# Mutating a minibinder against a DUF4926 protein

The target was a DUF4926 domain-containing protein from a Chloroflexia bacterium.

Target sequence: MPLSEFSLVRLTTDRYVSEGVNQGAIGIILEVFDDGYIVEFSRPDGTTIAWLAVDGEDFELAPKVSATSPDRSPV

Starting minibinder: PVEALYRIIRRFAIRMRSVRSPKDMFKLVPSTLLEIQSEARRQGIDPVTLKQVLIDFLELIRAIRRAKRANQ

Computed backbone of the complex, before any changes:
């Protein structure tokens, strides 16, 4: 199934550790290609770890994400 | 310093002009992302500036994709 832009995902591989992104990292899809995705991986506090181009088989949807509060706004 | 990052993006854009296949286009994106971020670490560019450059790159990708779809 193709995933949409802004979907939350969890990295399921350790293949990107050299880029600073560990297995289990949470990311958000920023762009969808036929052959992959651009994903922004962030720490739980919202700071960006890295932007990576990943294959669809390297992550899973993150349906277990805790209820995310919009109160994260830094305004 | 940040000019090195935009030079990487410009090189990508030039290479995209000669790419006819969508698959070849997608092969250049992963390496370009890594190059931008690696060069930013080497240059000591702050995370805020790096994020601005990455956003500019994403917008360029979107513009190129839009233009290629319109020409089909």
């Amino acid at each position: 199934m193709p995933l949409s832009e802004f979907s939350l995902v969890r990295l399921t591989t350790d293949r990107y550790v050299s880029e600073g992104v560990n297995q289990g990292a949470i990311g958000i899809i920023l762009e969808v290609f036929d052959d992959g995705y651009i994903v922004e991986f962030s720490r739980p506090d919202g700071t960006t770890i890295a932007w990576l181009a990943v294959d669809g088989e390297d992550f899973e949807l993150a349906p277990k994400v805790s209820a995310t509060s919009p109160d994260r706004s830094p305004v | 310093p940040v000019e090195a990052l935009y030079r990487i993006i410009r090189r990508f854009a030039i290479r995209m002009r000669s790419v006819r296949s969508p698959k070849d286009m997608f092969k250049l994106v992963p390496s370009t992302l890594l190059e931008i971020q690696s060069e930013a670490r080497r240059q000591g560019i702050d995370p805020v500036t790096l994020k601005q450059v990455l956003i500019d790159f994403l917008e360029l990708i979107r513009a190129i994709r839009r233009a290629k779809r319109a020409n089909q």

Every structure and binding outcome described here was predicted by computer rather than measured.

The first trial made the mutation L33Y in the binder's second helix, and predicted affinity fell sharply. The leucine had nestled against target residues I38, W51, L52 and A53, a hydrophobic patch on the target's strands. With tyrosine, the binder could not be placed reliably, perhaps because a rigid ring with a polar tip did not fit that space. The starting design remained the current lead.

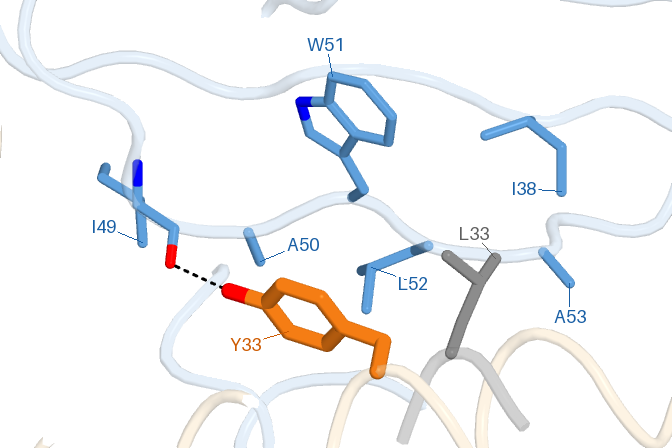
L33Y near target I38, W51, L52 and A53, with the old side chain in gray, the new one in orange and target residues in blue. Throughout, dashed lines are the polar contacts of just the one model drawn; the text goes by what most predictions agree on, which may be fewer bonds.

Trial 2 paired V29I in the second helix with R65M in the third, and the variant was predicted to bind more weakly. V29 had touched target I38, while R65 had formed a salt bridge with target E31, hydrogen-bonded to the backbone of V32 and leaned on F33. No dependable complex emerged. Methionine could not replace arginine's polar interactions, a plausible cause, though the two mutations were not tested separately.

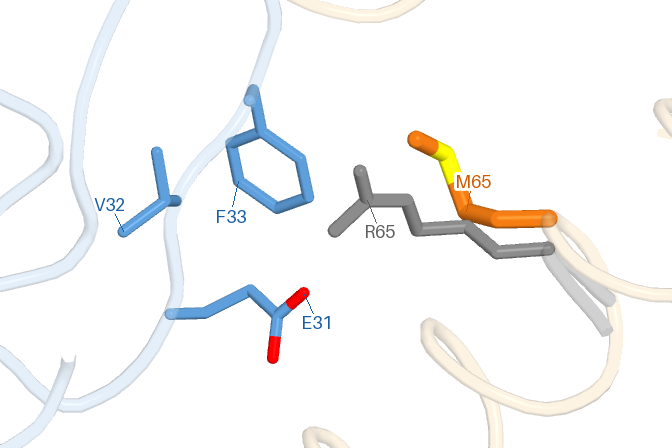
R65M beside target E31, V32 and F33.

Trial 3 combined F26H, P30Y, Q37M and R65G, a set computed to be highly unfavorable. In the current lead, F26 lay against target F33 and D35, P30 met A53, and Q37 hydrogen-bonded to the backbone of W51. The variant's position on the target was uncertain. Losing both the glutamine's amide and the arginine's charge may have hurt, but no single mutation could be blamed.

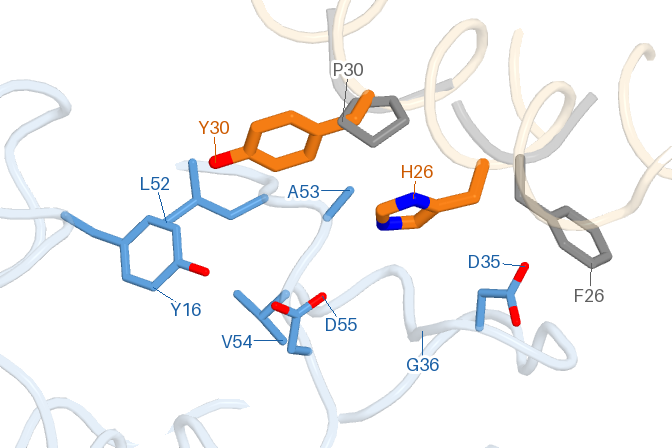
F26H and P30Y overlaid on the earlier design's pose, near target D35, G36, A53 and V54.

With K23D and K51Q in trial 4, the design was expected to be a much weaker binder. K23, in the second helix, had only grazed target D35, whereas K51, in the third, had formed a salt bridge with target E40. The prediction settled on no clear binding mode. Removing two positive charges and adding a negative one probably suited this acidic surface poorly.

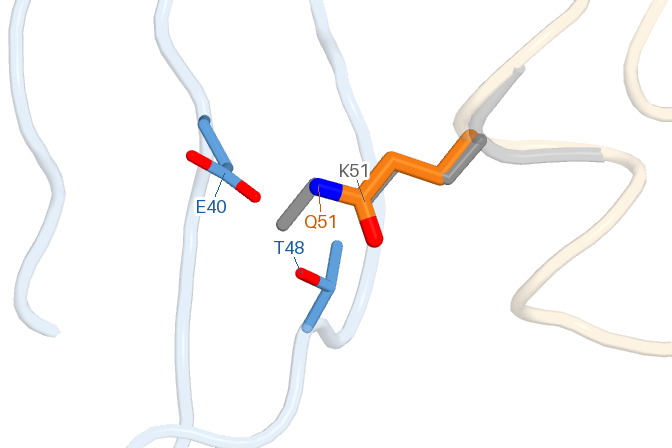
K51Q superimposed on the earlier design's pose, with target E40 and T48.

Trial 5 introduced I9G, V29I, L34I and D46S, and predicted affinity rose. V29 had reached only target I38, but the slightly larger isoleucine also met target F33. I34 rested against target E19 as the leucine had. Position 9 in the first helix and position 46 in a loop made no lasting target contact before or after. The added hydrophobic contact at position 29 was a plausible source of the gain, although it was not isolated. All four mutations were carried forward into the current lead.

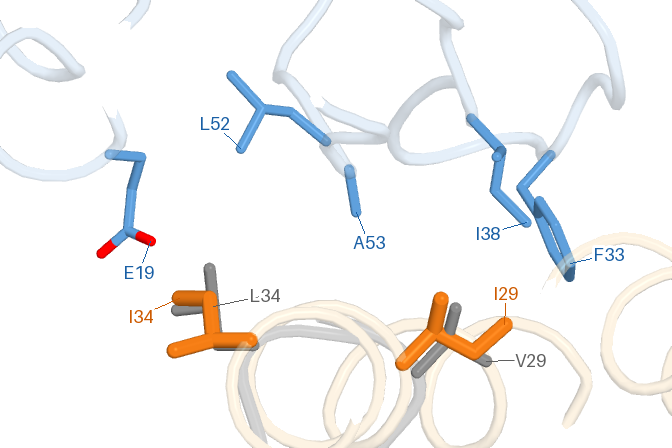
V29I and L34I with target E19, F33, I38, L52 and A53.

In trial 6, L33F, K51R, R62A and R65F together were computed to be strongly unfavorable. L33 had sat against target W51, L52 and A53, and K51 had paired with E40. Along the third helix, R62 and R65 had each bridged to target E31 and hydrogen-bonded to the neighboring backbone. The variant gave no trustworthy complex. Crowding at position 33, the loss of those two arginines, or both could have been responsible.

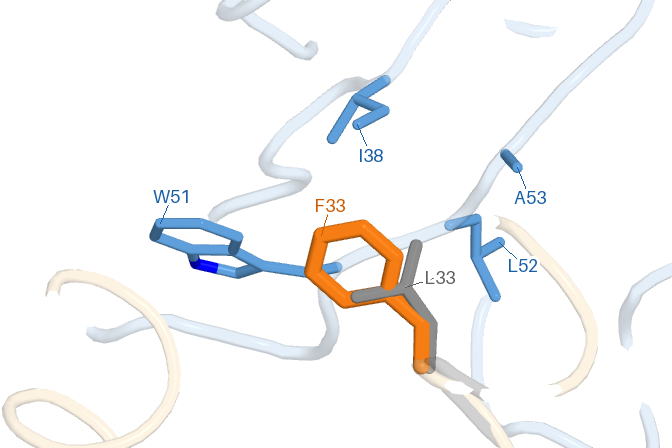
L33F laid over the earlier design's pose, among target I38, W51, L52 and A53.

Trial 7 tested P30G alone, and the design was predicted to bind more tightly. The proline had rested on target A53, which the glycine only brushed. Binder L33 also lost contact with target A53, and binder L58 with target L30, so the contacts did not explain the gain. Proline lacks the backbone NH that a helix uses for hydrogen bonding, and removing it may have relaxed the second helix. G30 became part of the current lead.

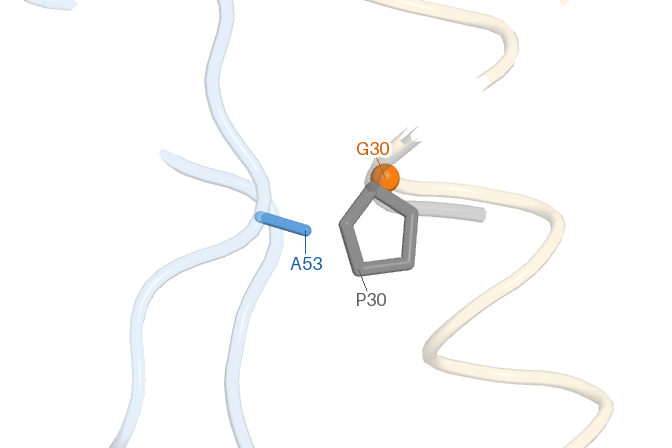
P30G next to target A53.

I14R, in trial 8, left predicted affinity about the same. Neither side chain at this first-helix position engaged the target consistently, so the added charge apparently had no partner there. The mutation was not kept.

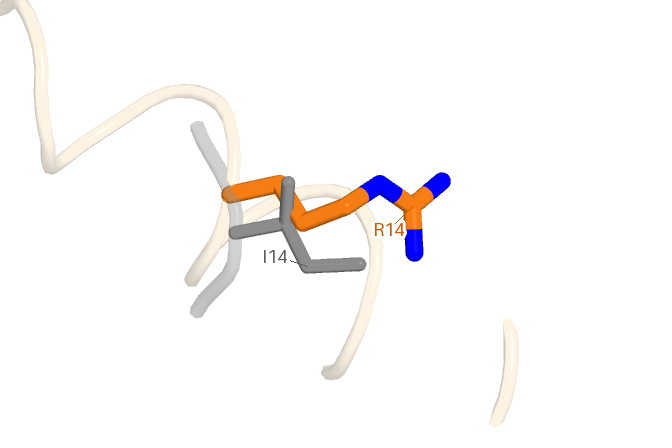
I14R, with no target residue close enough to be drawn.

Trial 9 brought K23Q and L33E, and predicted affinity dropped steeply. In the current lead, K23 made a backbone hydrogen bond with target D35, and L33 lay against target I38, W51 and L52. The variant could not be positioned with any certainty. Burying a carboxylate among hydrophobic side chains is costly, which made L33E the likelier culprit, though K23Q may have contributed.

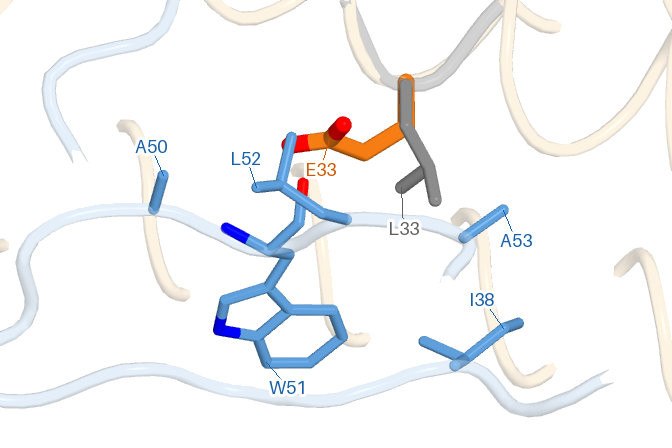
L33E overlaid on the earlier design's pose, with target I38, A50, W51, L52 and A53.

Trial 10 made F26R in the second helix, giving what was expected to be a weaker binder. The phenylalanine had spread across target F33, D35, G36, Y37, A53 and V54. Arginine still touched G36, hydrogen-bonded to the backbone of D35 and formed salt bridges with D35 and D55. Elsewhere, binder K23 lost its hydrogen bond to target D35, and binder M25 lost touch with target F33. The new charge pairs apparently could not repay the loss of broad aromatic packing, even on an acidic target, and F26 stayed.

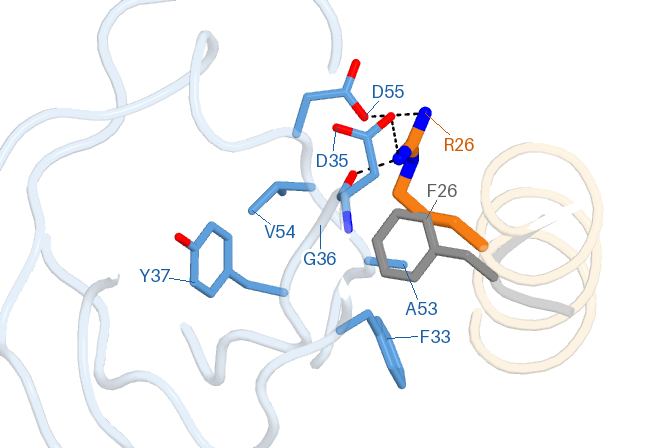
F26R among target F33, D35, G36, Y37, A53, V54 and D55.

The mutation in trial 11 was K51D, and the variant was predicted to bind far more weakly. The lysine had paired with target E40 while lying along target W51. With aspartate, no convincing arrangement of the two proteins was found. A short acidic side chain would be expected to repel E40 and offer the tryptophan little surface.

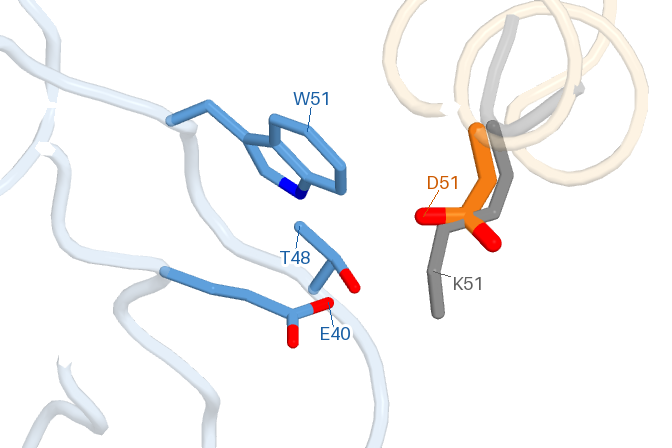
K51D superimposed on the earlier design's pose, near target E40, T48 and W51.

Trial 12 tried K51R, which was computed to be roughly neutral. Arginine preserved the salt bridge with target E40 but gave up the lysine's contact with target W51. Taken with the aspartate result, this suggested that positive charge mattered more here than the exact shape of the side chain. The current lead kept its lysine.

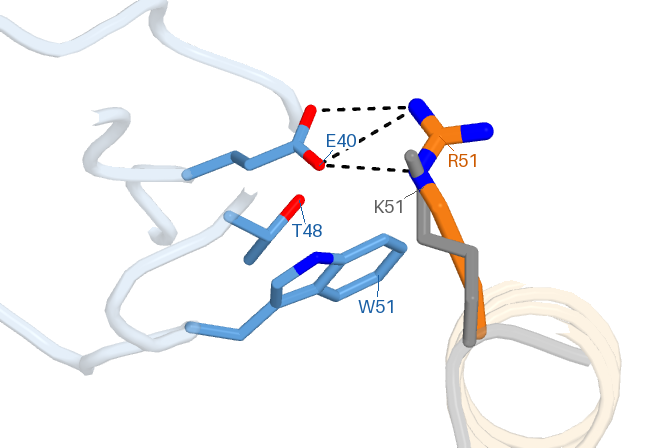
K51R with target E40, T48 and W51.

In trial 13, R17E and Q43R produced no real change in predicted affinity. These positions, in the first and second helices, had no persistent contact with the target in either version. Charge changes seemed easier to tolerate away from the interface, and neither was adopted.

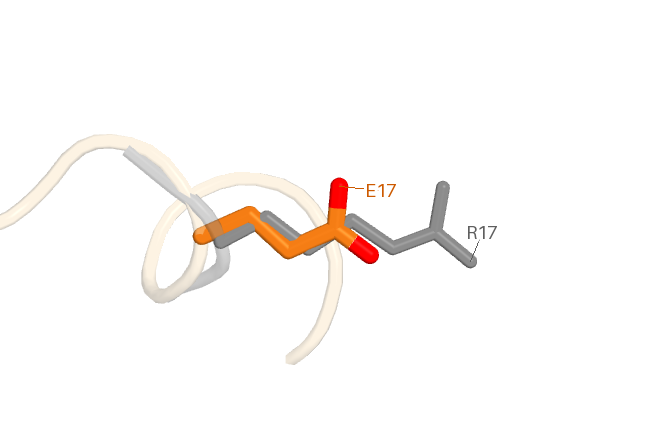
R17E, with no target residue within drawing range.

Trial 14 combined I34Q and R62Q, and the variant was expected to bind about as well as the current lead. Q34 only skimmed target E19, where the isoleucine had made fuller contact. R62 had formed salt bridges with target E5 and E31 and a hydrogen bond to the backbone of L30, while Q62 simply hydrogen-bonded to E31. The charge at position 62 thus looked dispensable, perhaps because binder R65 remained to pair with E31. Both mutations were left behind.

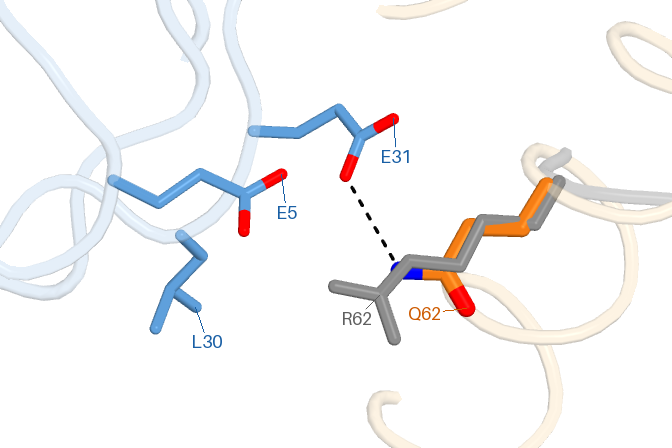
R62Q beside target E5, L30 and E31.

P1S and D24G, made together in trial 15, were computed to be favorable. Neither position, one at the binder's N-terminus and one in its second helix, held a stable contact with the target before or after. Binder M25 lost its contact with target F33, so the interface offered no clear explanation. Removing a negative charge may have eased repulsion from the acidic target, but that idea went untested. Both mutations joined the current lead.

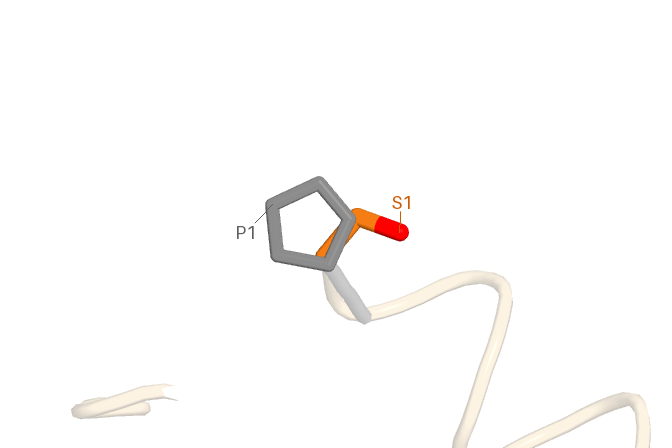
P1S, with no target residue near enough to show.

Trial 16 made P22G near the start of the second helix, and predicted affinity held about steady. The proline had lightly touched target D34 and D35, and the glycine grazed only D35. Binder L33 also lost its contact with target I38. The proline seemed to contribute little at this edge of the interface, and the current lead was unchanged.

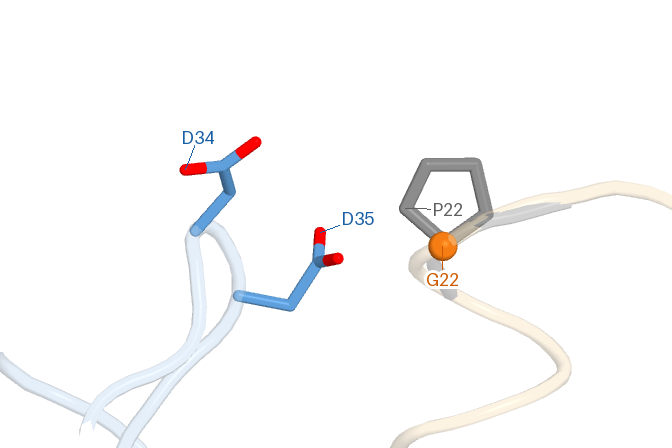
P22G near target D34 and D35.

Trial 17 paired I34V with L58F, and the result was expected to be a much weaker binder. V34 still met target E19. In the third helix, F58 retained the leucine's contacts with target L30, E31 and W51 and added I38. Meanwhile, target F33 regained contact with binder M25 but lost binder I61. The larger ring may have shifted how the helices sat, although the valine's effect could not be separated out. Neither mutation was kept.

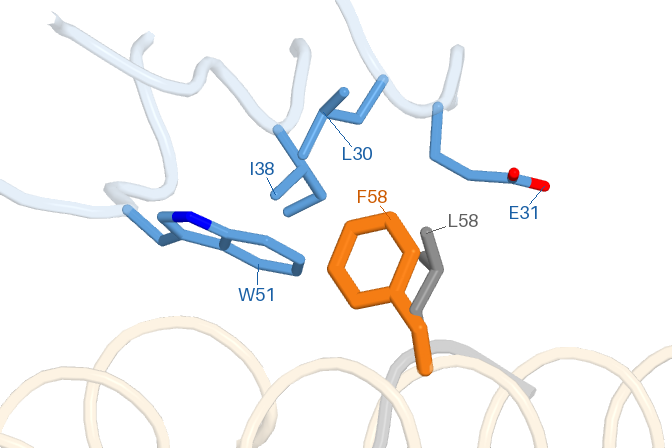
L58F among target L30, E31, I38 and W51.

Trial 18 tested L33W, and predicted affinity fell a long way. Leucine had fitted against target I38, W51 and L52, whereas tryptophan left the binder without a reliable placement. As with tyrosine, the likely problem was a large ring in a space suited to a smaller aliphatic side chain.

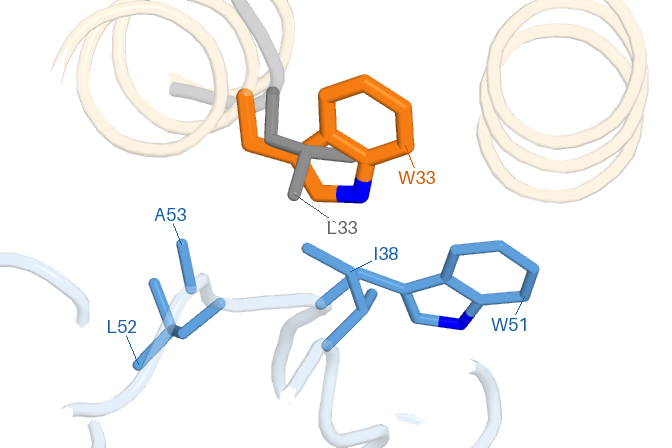
L33W with target I38, W51, L52 and A53.

The best design overall came from trial 15 and was predicted to bind far more tightly than the start. It carried P1S, I9G, D24G, V29I, P30G, L34I and D46S.

Final sequence: SVEALYRIGRRFAIRMRSVRSPKGMFKLIGSTLIEIQSEARRQGISPVTLKQVLIDFLELIRAIRRAKRANQ

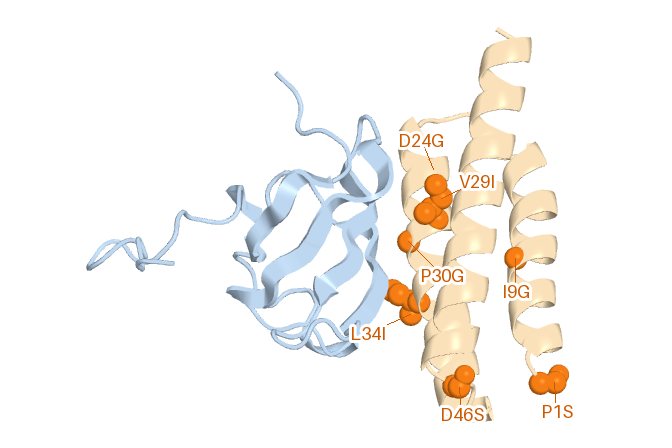
The whole final complex, with the target in pale blue, the binder in pale orange and side chains that differ from the start as orange spheres.

For this target, the predictions favored a binder that laid the hydrophobic faces of two helices across target F33, I38 and W51. That meant an aromatic ring at binder position 26, leucine at 33, and medium-sized aliphatic side chains at 29 and 58. Binder L54 and I55 covered target W51, I61 met target F33, and Q37 hydrogen-bonded to the target's W51 backbone, though none of these was tested alone. Glycine was preferred to proline at position 30.

Around that core, the predictions favored lysine or arginine at binder position 51, facing target E40. They probably also favored arginine at 65, facing target E31, although it was only ever changed alongside other residues. Positions 34 and 62 were more forgiving and accepted glutamine together. The changes to avoid were large rings at 33, an acid at 51 and arginine in place of the ring at 26. On the less direct evidence of combined mutations, the predictions also argued against an acid at 33 and extra bulk at 58.